Our target is glutaredoxin from Coriobacteriales.

Here is its sequence: MATTYELYIMPTCPYCRKVLLYMSQHDIELPLRDITADAEARATLERVGGKVQVPCLFIDGAPMYESDDIIAYLGKEFADGAAPSVSPEEQAELDNGAACPIF

And here is the starting minibinder: SELEAKVNNMRKIVEYFRYNVESQKDLRMMRAHIILFYEIKDEWEAAGSKEHLKYAKETLIIIKDLKKLLKIKEKEVAILEALSHKQ

Co-folded model of the target and the binder:
Amino acid sequence: MATTYELYIMPTCPYCRKVLLYMSQHDIELPLRDITADAEARATLERVGGKVQVPCLFIDGAPMYESDDIIAYLGKEFADGAAPSVSPEEQAELDNGAACPIF
Amino acid sequence: SELEAKVNNMRKIVEYFRYNVESQKDLRMMRAHIILFYEIKDEWEAAGSKEHLKYAKETLIIIKDLKKLLKIKEKEVAILEALSHKQ
């Protein structure tokens, strides 16, 4: 059976953007749940994910947090371990795999 | 609308930072949001509809508020760091 994926995001979160940009650069398409547009997705993330933060990648229903951990996983699984490509200014502000709290 | 919901979420993000910044990591997070909010504003200005231009202007107001808050928080974090070195 194929592995199932869902990526929970907010468009206003720079760490979500980092993951989405990596996916776009490497032609990775995963189902997305935008918690600013979908109250049920937000409720599911709080209930099942165990942390009130984004980005969160569900892998067969198990949550993975932190943008750099998610990128490392996607790179290993889909892109032969390719490193993310971000501007030096964005990289300086996005270091250490941060995430955004949910409001 | 979808644009309105994003702007409301940006306001919540600013309110979060008002009460939840204690470290250099938090300051970096604030700066990352400022960069992204400018990108969103520019995208909406390029889209050019009446609604997009309205919410681009509101986003600029939010960015200015966040930049003012950042300057305050930079000073507060510097004070906290100075106090930790006295122990």

Every structure, and the effect of every mutation, is inferred from computer prediction rather than measured.

We begin with p.Glu2Lys, a charge reversal in the binder's first helix, where Glu2 has no lasting contact with the target. The predicted effect on affinity is strongly detrimental. The mutant cannot be placed reliably on the target, and the contacts do not explain why. The starting design remains the running best.

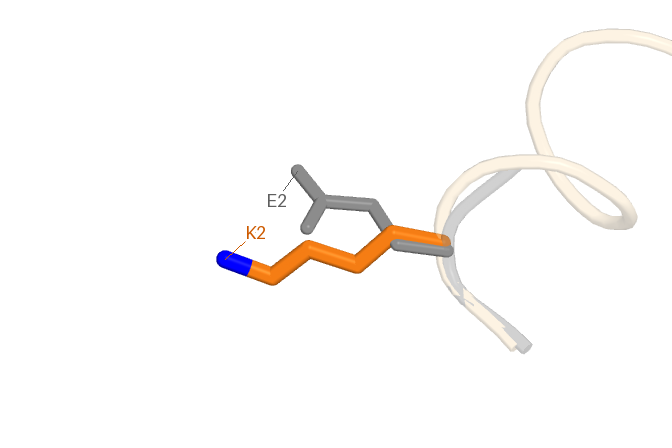
Here is p.Glu2Lys laid onto the earlier pose, with the old side chain gray and the new one orange; target residues, blue in close-ups, are too distant to appear. These views use one predicted model apiece and draw its polar contacts as dashes; the text follows the consensus of the predictions, so the two can differ.

Next comes p.Lys6Ile, also in helix 1, where the lysine rests against the target's Pro11. This change is predicted to help binding, so we carry it forward. Ile6 keeps the proline contact, and the binder's Asn9 now packs against target Thr12, although binder Glu2 comes near the like-charged target Asp34. A hydrophobic side chain probably suits the nonpolar proline ring better than a flexible, charged one.

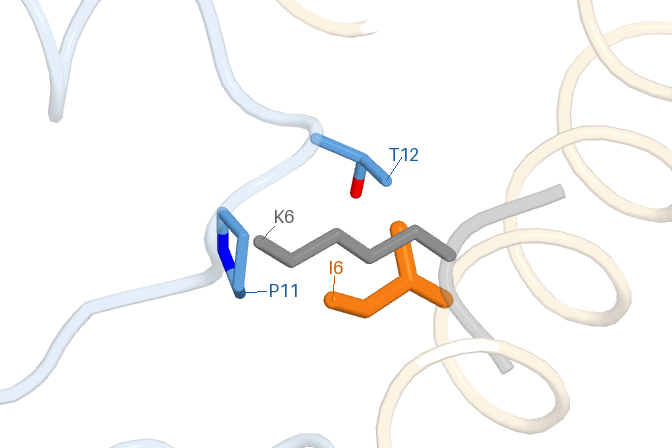
We see p.Lys6Ile beside the target's Pro11 and Thr12.

With p.Ile61Ala we move to helix 3, to an isoleucine that makes no consistent target contact. In predicted binding, this mutant is level with the running best. Alanine does not engage the target either, which may be why the lost bulk matters so little. We keep Ile61.

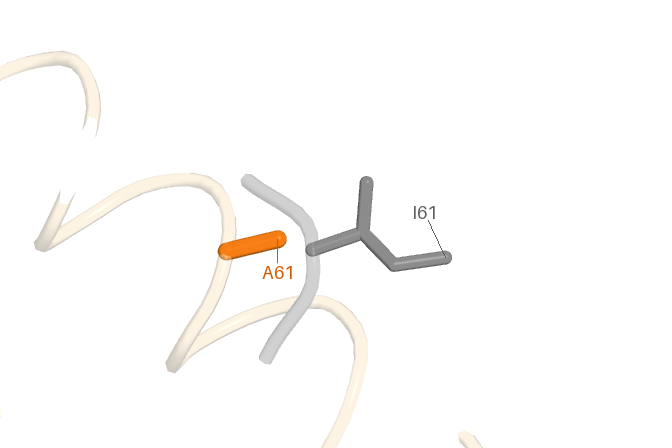
This is p.Ile61Ala, with no target residue near enough to draw.

Back in helix 1, p.Met10Tyr replaces a methionine that lies against the target's Thr12. The expected effect on affinity is severely detrimental, and Met10 stays. No dependable bound arrangement emerges. Perhaps a broad, rigid ring cannot fit where the slender methionine bends around the threonine.

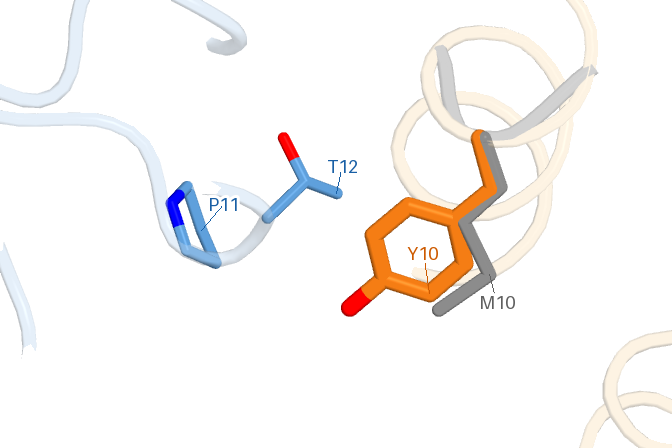
Laid onto the earlier pose, p.Met10Tyr appears with target Pro11 and Thr12.

Now take p.Ile40Ala in helix 2, where the isoleucine only grazes the target's Pro11 and Arg17. The change is predicted to hurt binding badly, and we leave it behind. The binder's position on the target becomes uncertain. Light as those contacts are, the bulk of Ile40 may fill the edge of the interface or support its neighbors.

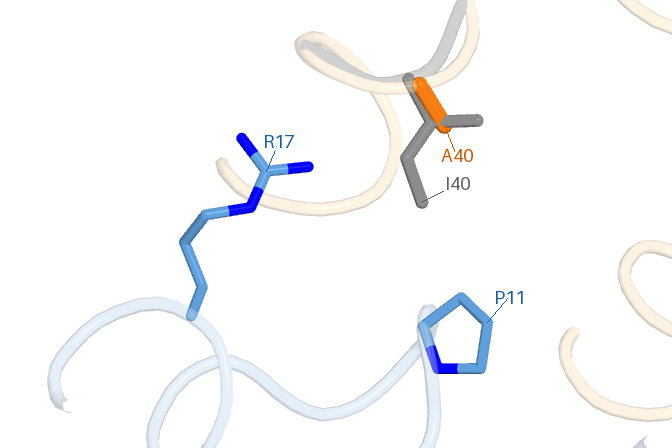
Target Pro11 and Arg17 accompany p.Ile40Ala, overlaid on the earlier pose.

Also in helix 2, p.Arg28Met replaces an arginine that leans on the target's Glu93. The prediction is a large regression from the running best, with no convincing complex. Methionine offers length without charge, so a plausible reading is that this acidic part of the target favors a positive partner. Arg28 stays.

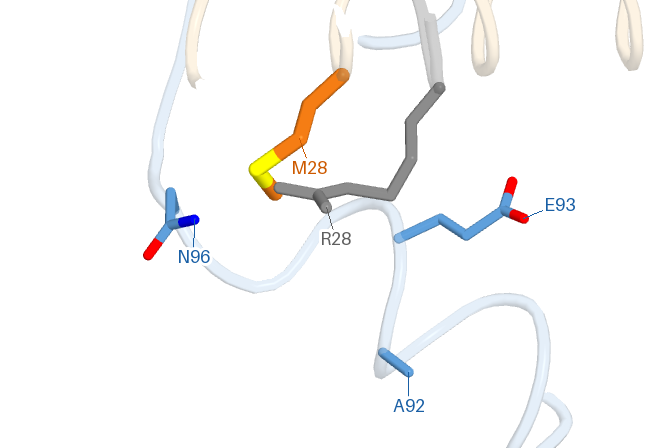
Here p.Arg28Met is drawn with the target's Ala92, Glu93 and Asn96.

We return to the isoleucine that brushes target Pro11 and Arg17, this time with p.Ile40Leu. Essentially no effect on affinity is expected, and we retain isoleucine. Leucine makes the same faint contacts. Set beside the alanine mutant, this suggests that hydrophobic volume matters more here than where the side chain branches.

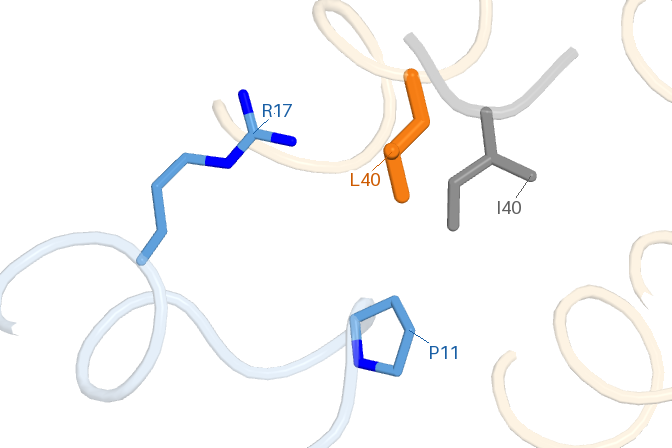
We see p.Ile40Leu near the target's Pro11 and Arg17.

The mutant p.Lys12Leu/p.Ile40Leu pairs that same exchange with one in helix 1, where Lys12 lies against the target's Phe103. Together they are predicted to be neutral for binding, and neither is kept. Leu12 still meets Phe103, Leu40 still skims target Pro11 and Arg17, and binder Ile13 gains a contact with target Thr12. Leucine may simply stand in for the hydrocarbon part of lysine.

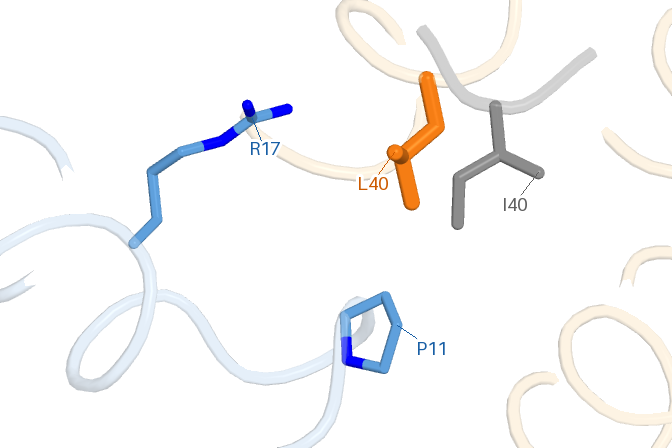
Of this pair, p.Ile40Leu is shown, with target Pro11 and Arg17.

Consider p.Leu36His in helix 2. This leucine sits against the target's Thr12, Cys13, Pro14 and Arg17. For modelled binding, there is no real change from the running best, so we keep leucine. Histidine preserves those contacts and adds a hydrogen bond to the backbone of target Pro11. Elsewhere, binder Ile13 reaches target Thr12, binder Arg28 trades its contact with target Glu93 for a salt bridge to Asp95, and binder Glu2 is no longer near target Asp34. The cost of burying a polar ring may cancel these gains.

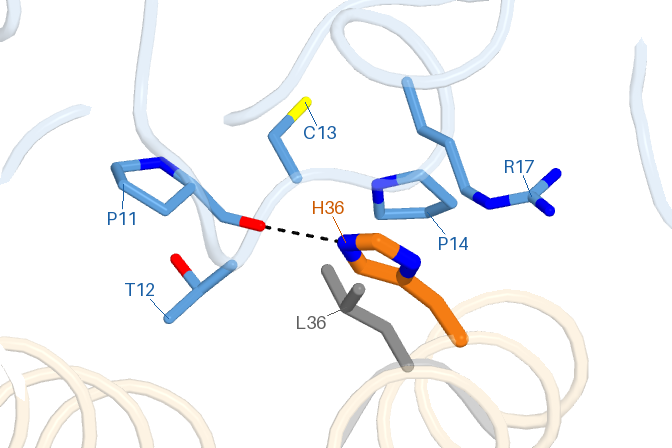
Around p.Leu36His are the target's Pro11, Thr12, Cys13, Pro14 and Arg17.

In p.Ala32Ile/p.His33Leu, we change adjacent helix 2 residues that both touch the target's Pro14. The computed effect on affinity is strongly detrimental, and both originals stay. The mutant finds no reliable placement. Isoleucine could crowd the proline, or leucine could be a poor substitute for the flat histidine ring, but we cannot separate the two.

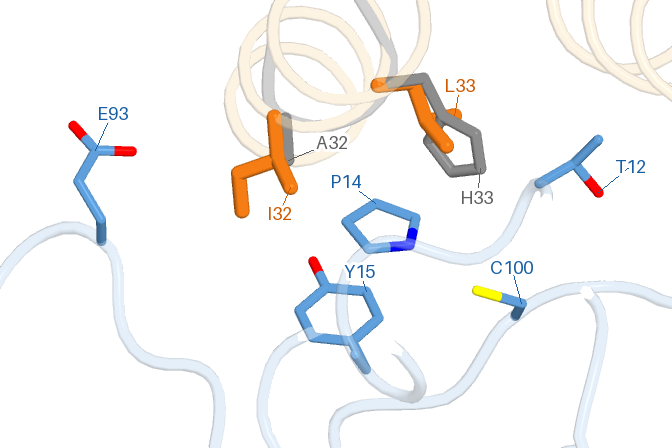
Overlaid on the earlier pose, p.Ala32Ile/p.His33Leu appears with target Thr12, Pro14, Tyr15, Glu93 and Cys100.

Next is p.Tyr16Asn/p.Glu43Thr. Tyr16, in helix 1, rests on the target's Pro101 and Phe103, while Glu43, in helix 2, forms a salt bridge with target Arg17. The pair is predicted to hurt binding greatly and is dropped. There is no trustworthy complex to inspect. We have removed both an aromatic surface and a complementary charge, and either loss, or both, could be responsible.

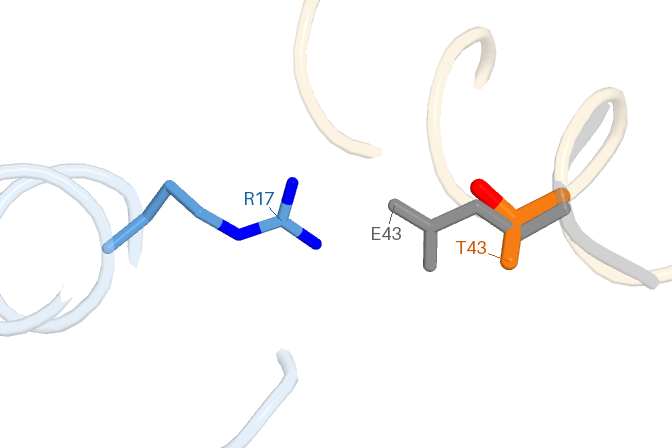
Here p.Glu43Thr is laid onto the earlier pose beside target Arg17.

What about p.Met29Gln? This helix 2 methionine packs against the target's Tyr15. Predicted binding shows a regression from the running best, so Met29 stays. Glutamine makes only glancing contact with target Tyr15, Ala98 and Ala99. It is similar in length, but its polar amide probably suits the aromatic ring less well than methionine's polarizable sulfur and methyl group.

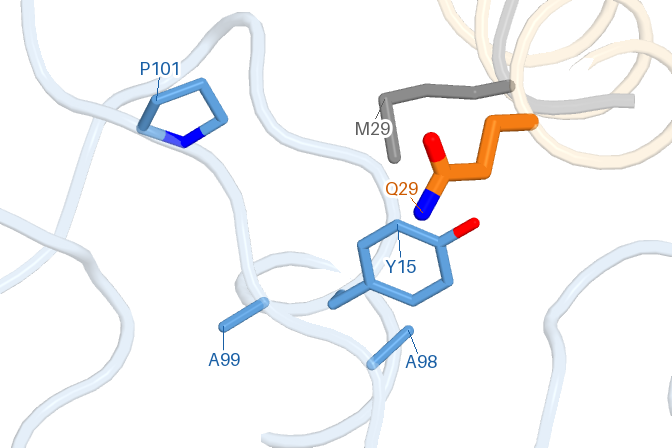
We see p.Met29Gln with the target's Tyr15, Ala98, Ala99 and Pro101.

The mutant p.Ile13Asn/p.Leu36Ile alters helices 1 and 2. Ile13 touches the target's Phe103, and Leu36 covers target Thr12, Cys13, Pro14 and Arg17. The expected effect on affinity is severely detrimental, and we keep neither mutation. The bound arrangement becomes unclear. A polar asparagine may spoil the packing against phenylalanine, or isoleucine's branch near the backbone may fit poorly at position 36; neither is tested alone.

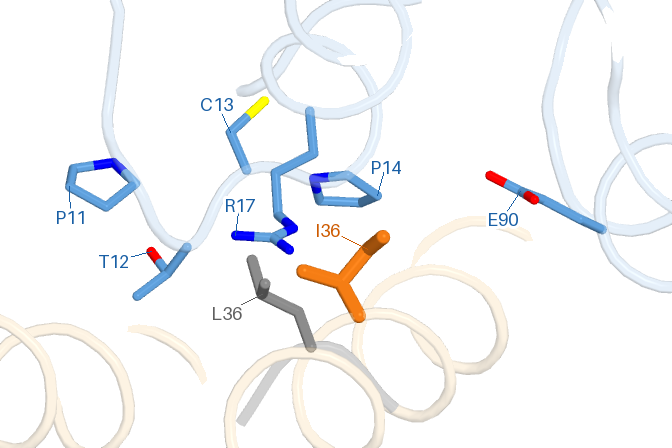
On the earlier pose, p.Leu36Ile is shown with target Pro11, Thr12, Cys13, Pro14, Arg17 and Glu90.

Now we take p.Lys12Leu by itself, again replacing the lysine beside target Phe103. The change is predicted to be neutral for binding, and Lys12 remains. Leucine holds the same contact, as it does in the double mutant. The aromatic ring seems content with either hydrocarbon surface, with little need for the charge.

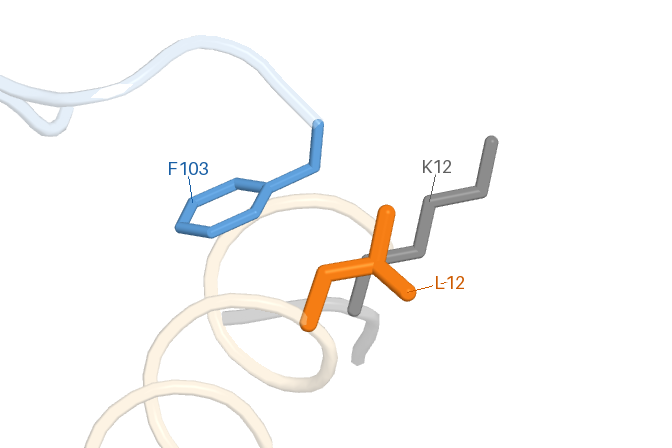
Here p.Lys12Leu appears next to the target's Phe103.

In p.Ala5Ile/p.Lys25Gly, the helix 1 alanine just reaches the target's Thr36, and the helix 2 lysine has no regular partner on the target. The prediction is about the same as for the running best, so neither goes forward. Ile5 packs more fully against target Thr36, and Gly25 brushes target Asn96. These positions may be too peripheral to matter much, though opposing effects could also cancel.

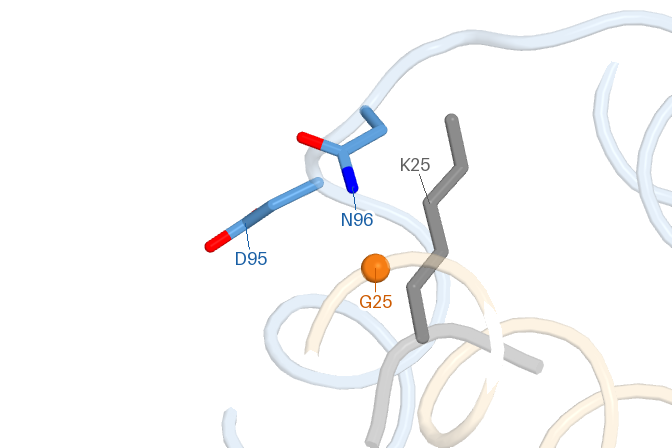
Of this pair, p.Lys25Gly is drawn, with target Asp95 and Asn96.

Both mutations in p.Asn9Gln/p.Phe37Thr concern the target's Thr12. From helix 1, Asn9 packs against it and forms a hydrogen bond, while Phe37 meets it from helix 2. The combination is predicted to hurt binding badly, and we set it aside. No well-defined complex results. The longer glutamine might misplace the hydrogen bond, or the small threonine might leave a gap, and we cannot assign the loss to either.

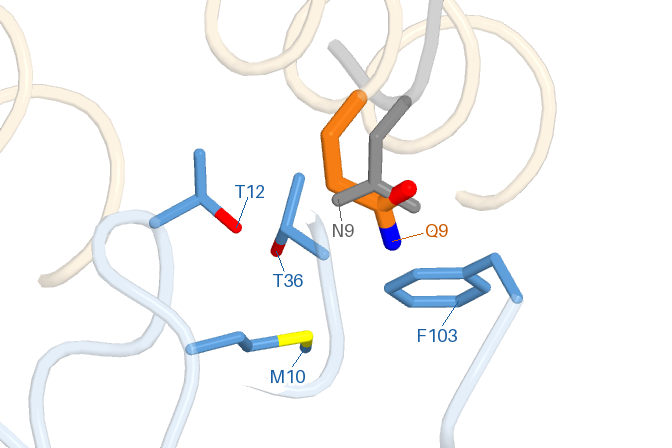
Laid onto the earlier pose, p.Asn9Gln appears with target Met10, Thr12, Thr36 and Phe103.

With p.Ile6Val/p.Leu36Ala, two side chains get smaller: Ile6, against the target's Pro11, and Leu36, against its Thr12, Cys13, Pro14 and Arg17. In predicted binding this is an improvement on the running best, and we carry both forward. Val6 only skims target Pro11, Thr12 and Thr36, and Ala36 retains just Pro14. Binder Ile40 now packs against target Thr12, while binder Asn9 loses its packing there but keeps the hydrogen bond. Binder Arg28 leaves target Glu93, and binder Glu2 is no longer close to target Asp34. Smaller side chains may let the helices settle more comfortably, but neither mutation can take the credit alone.

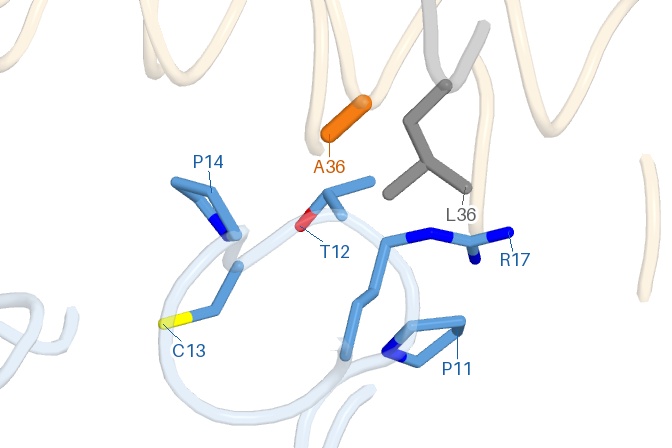
Around p.Leu36Ala we see target Pro11, Thr12, Cys13, Pro14 and Arg17.

On this background we revisit p.Glu2Lys, with the helix 1 glutamate again lacking a stable target contact. The predicted effect on affinity is beneficial, and this becomes the running best. Lys2 has no steady partner either. However, binder Arg28 returns to target Glu93 and binder Arg31 forms a salt bridge with it, while binder Ile35 loses its contact there. A more positive binder may suit this acidic target, but the local contacts do not explain why the same mutation fares so poorly in the starting design.

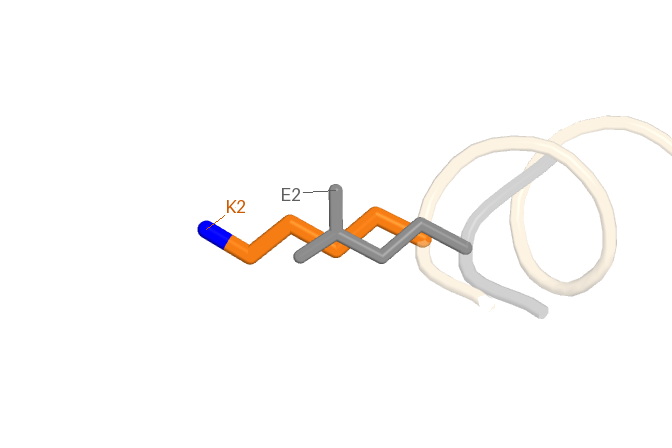
This is p.Glu2Lys, with no target residue close enough to draw.

That mutant is our overall best. It differs from the start by p.Glu2Lys/p.Lys6Val/p.Leu36Ala, its predicted binding is far better, and its interface is modelled with confidence.

Here is its sequence: SKLEAVVNNMRKIVEYFRYNVESQKDLRMMRAHIIAFYEIKDEWEAAGSKEHLKYAKETLIIIKDLKKLLKIKEKEVAILEALSHKQ

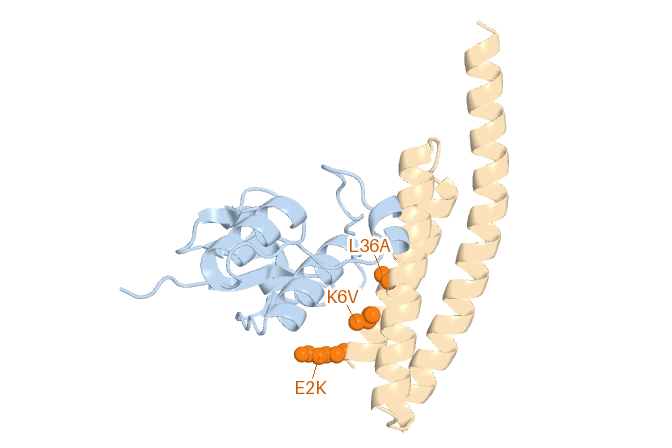
In the whole final complex, the target is pale blue, the binder is pale orange, and side chains that differ from the start are orange spheres.

So what does this target want? Around its Pro11, Thr12, Pro14 and Tyr15, the predictions favor a close, largely nonpolar fit. The binder supplies it with Met10, Met29, Ala32, His33, Phe37 and a bulky aliphatic residue at 40, plus a hydrogen bond from Asn9. A hydrophobic residue is favored at binder position 6, and Val6 with Ala36 is the best pairing tried.

At the target's Pro101 and Phe103, the favored design offers aromatic Tyr16 and aliphatic Ile13, while position 12 tolerates lysine or leucine. It also matches charges: binder Glu39 and Glu43 pair with target Arg17, and binder Arg28 and Arg31 pair with target Asp95 and Glu93, respectively.

The predictions argue against tyrosine at binder position 10, methionine at 28, glutamine at 29 and alanine at 40. They also disfavor the paired substitutions tried at 32 and 33, 16 and 43, 13 and 36, and 9 and 37, without telling us which member is responsible. And they favor Lys2 only in the background carrying Val6 and Ala36, so judge each mutation in the design that will carry it.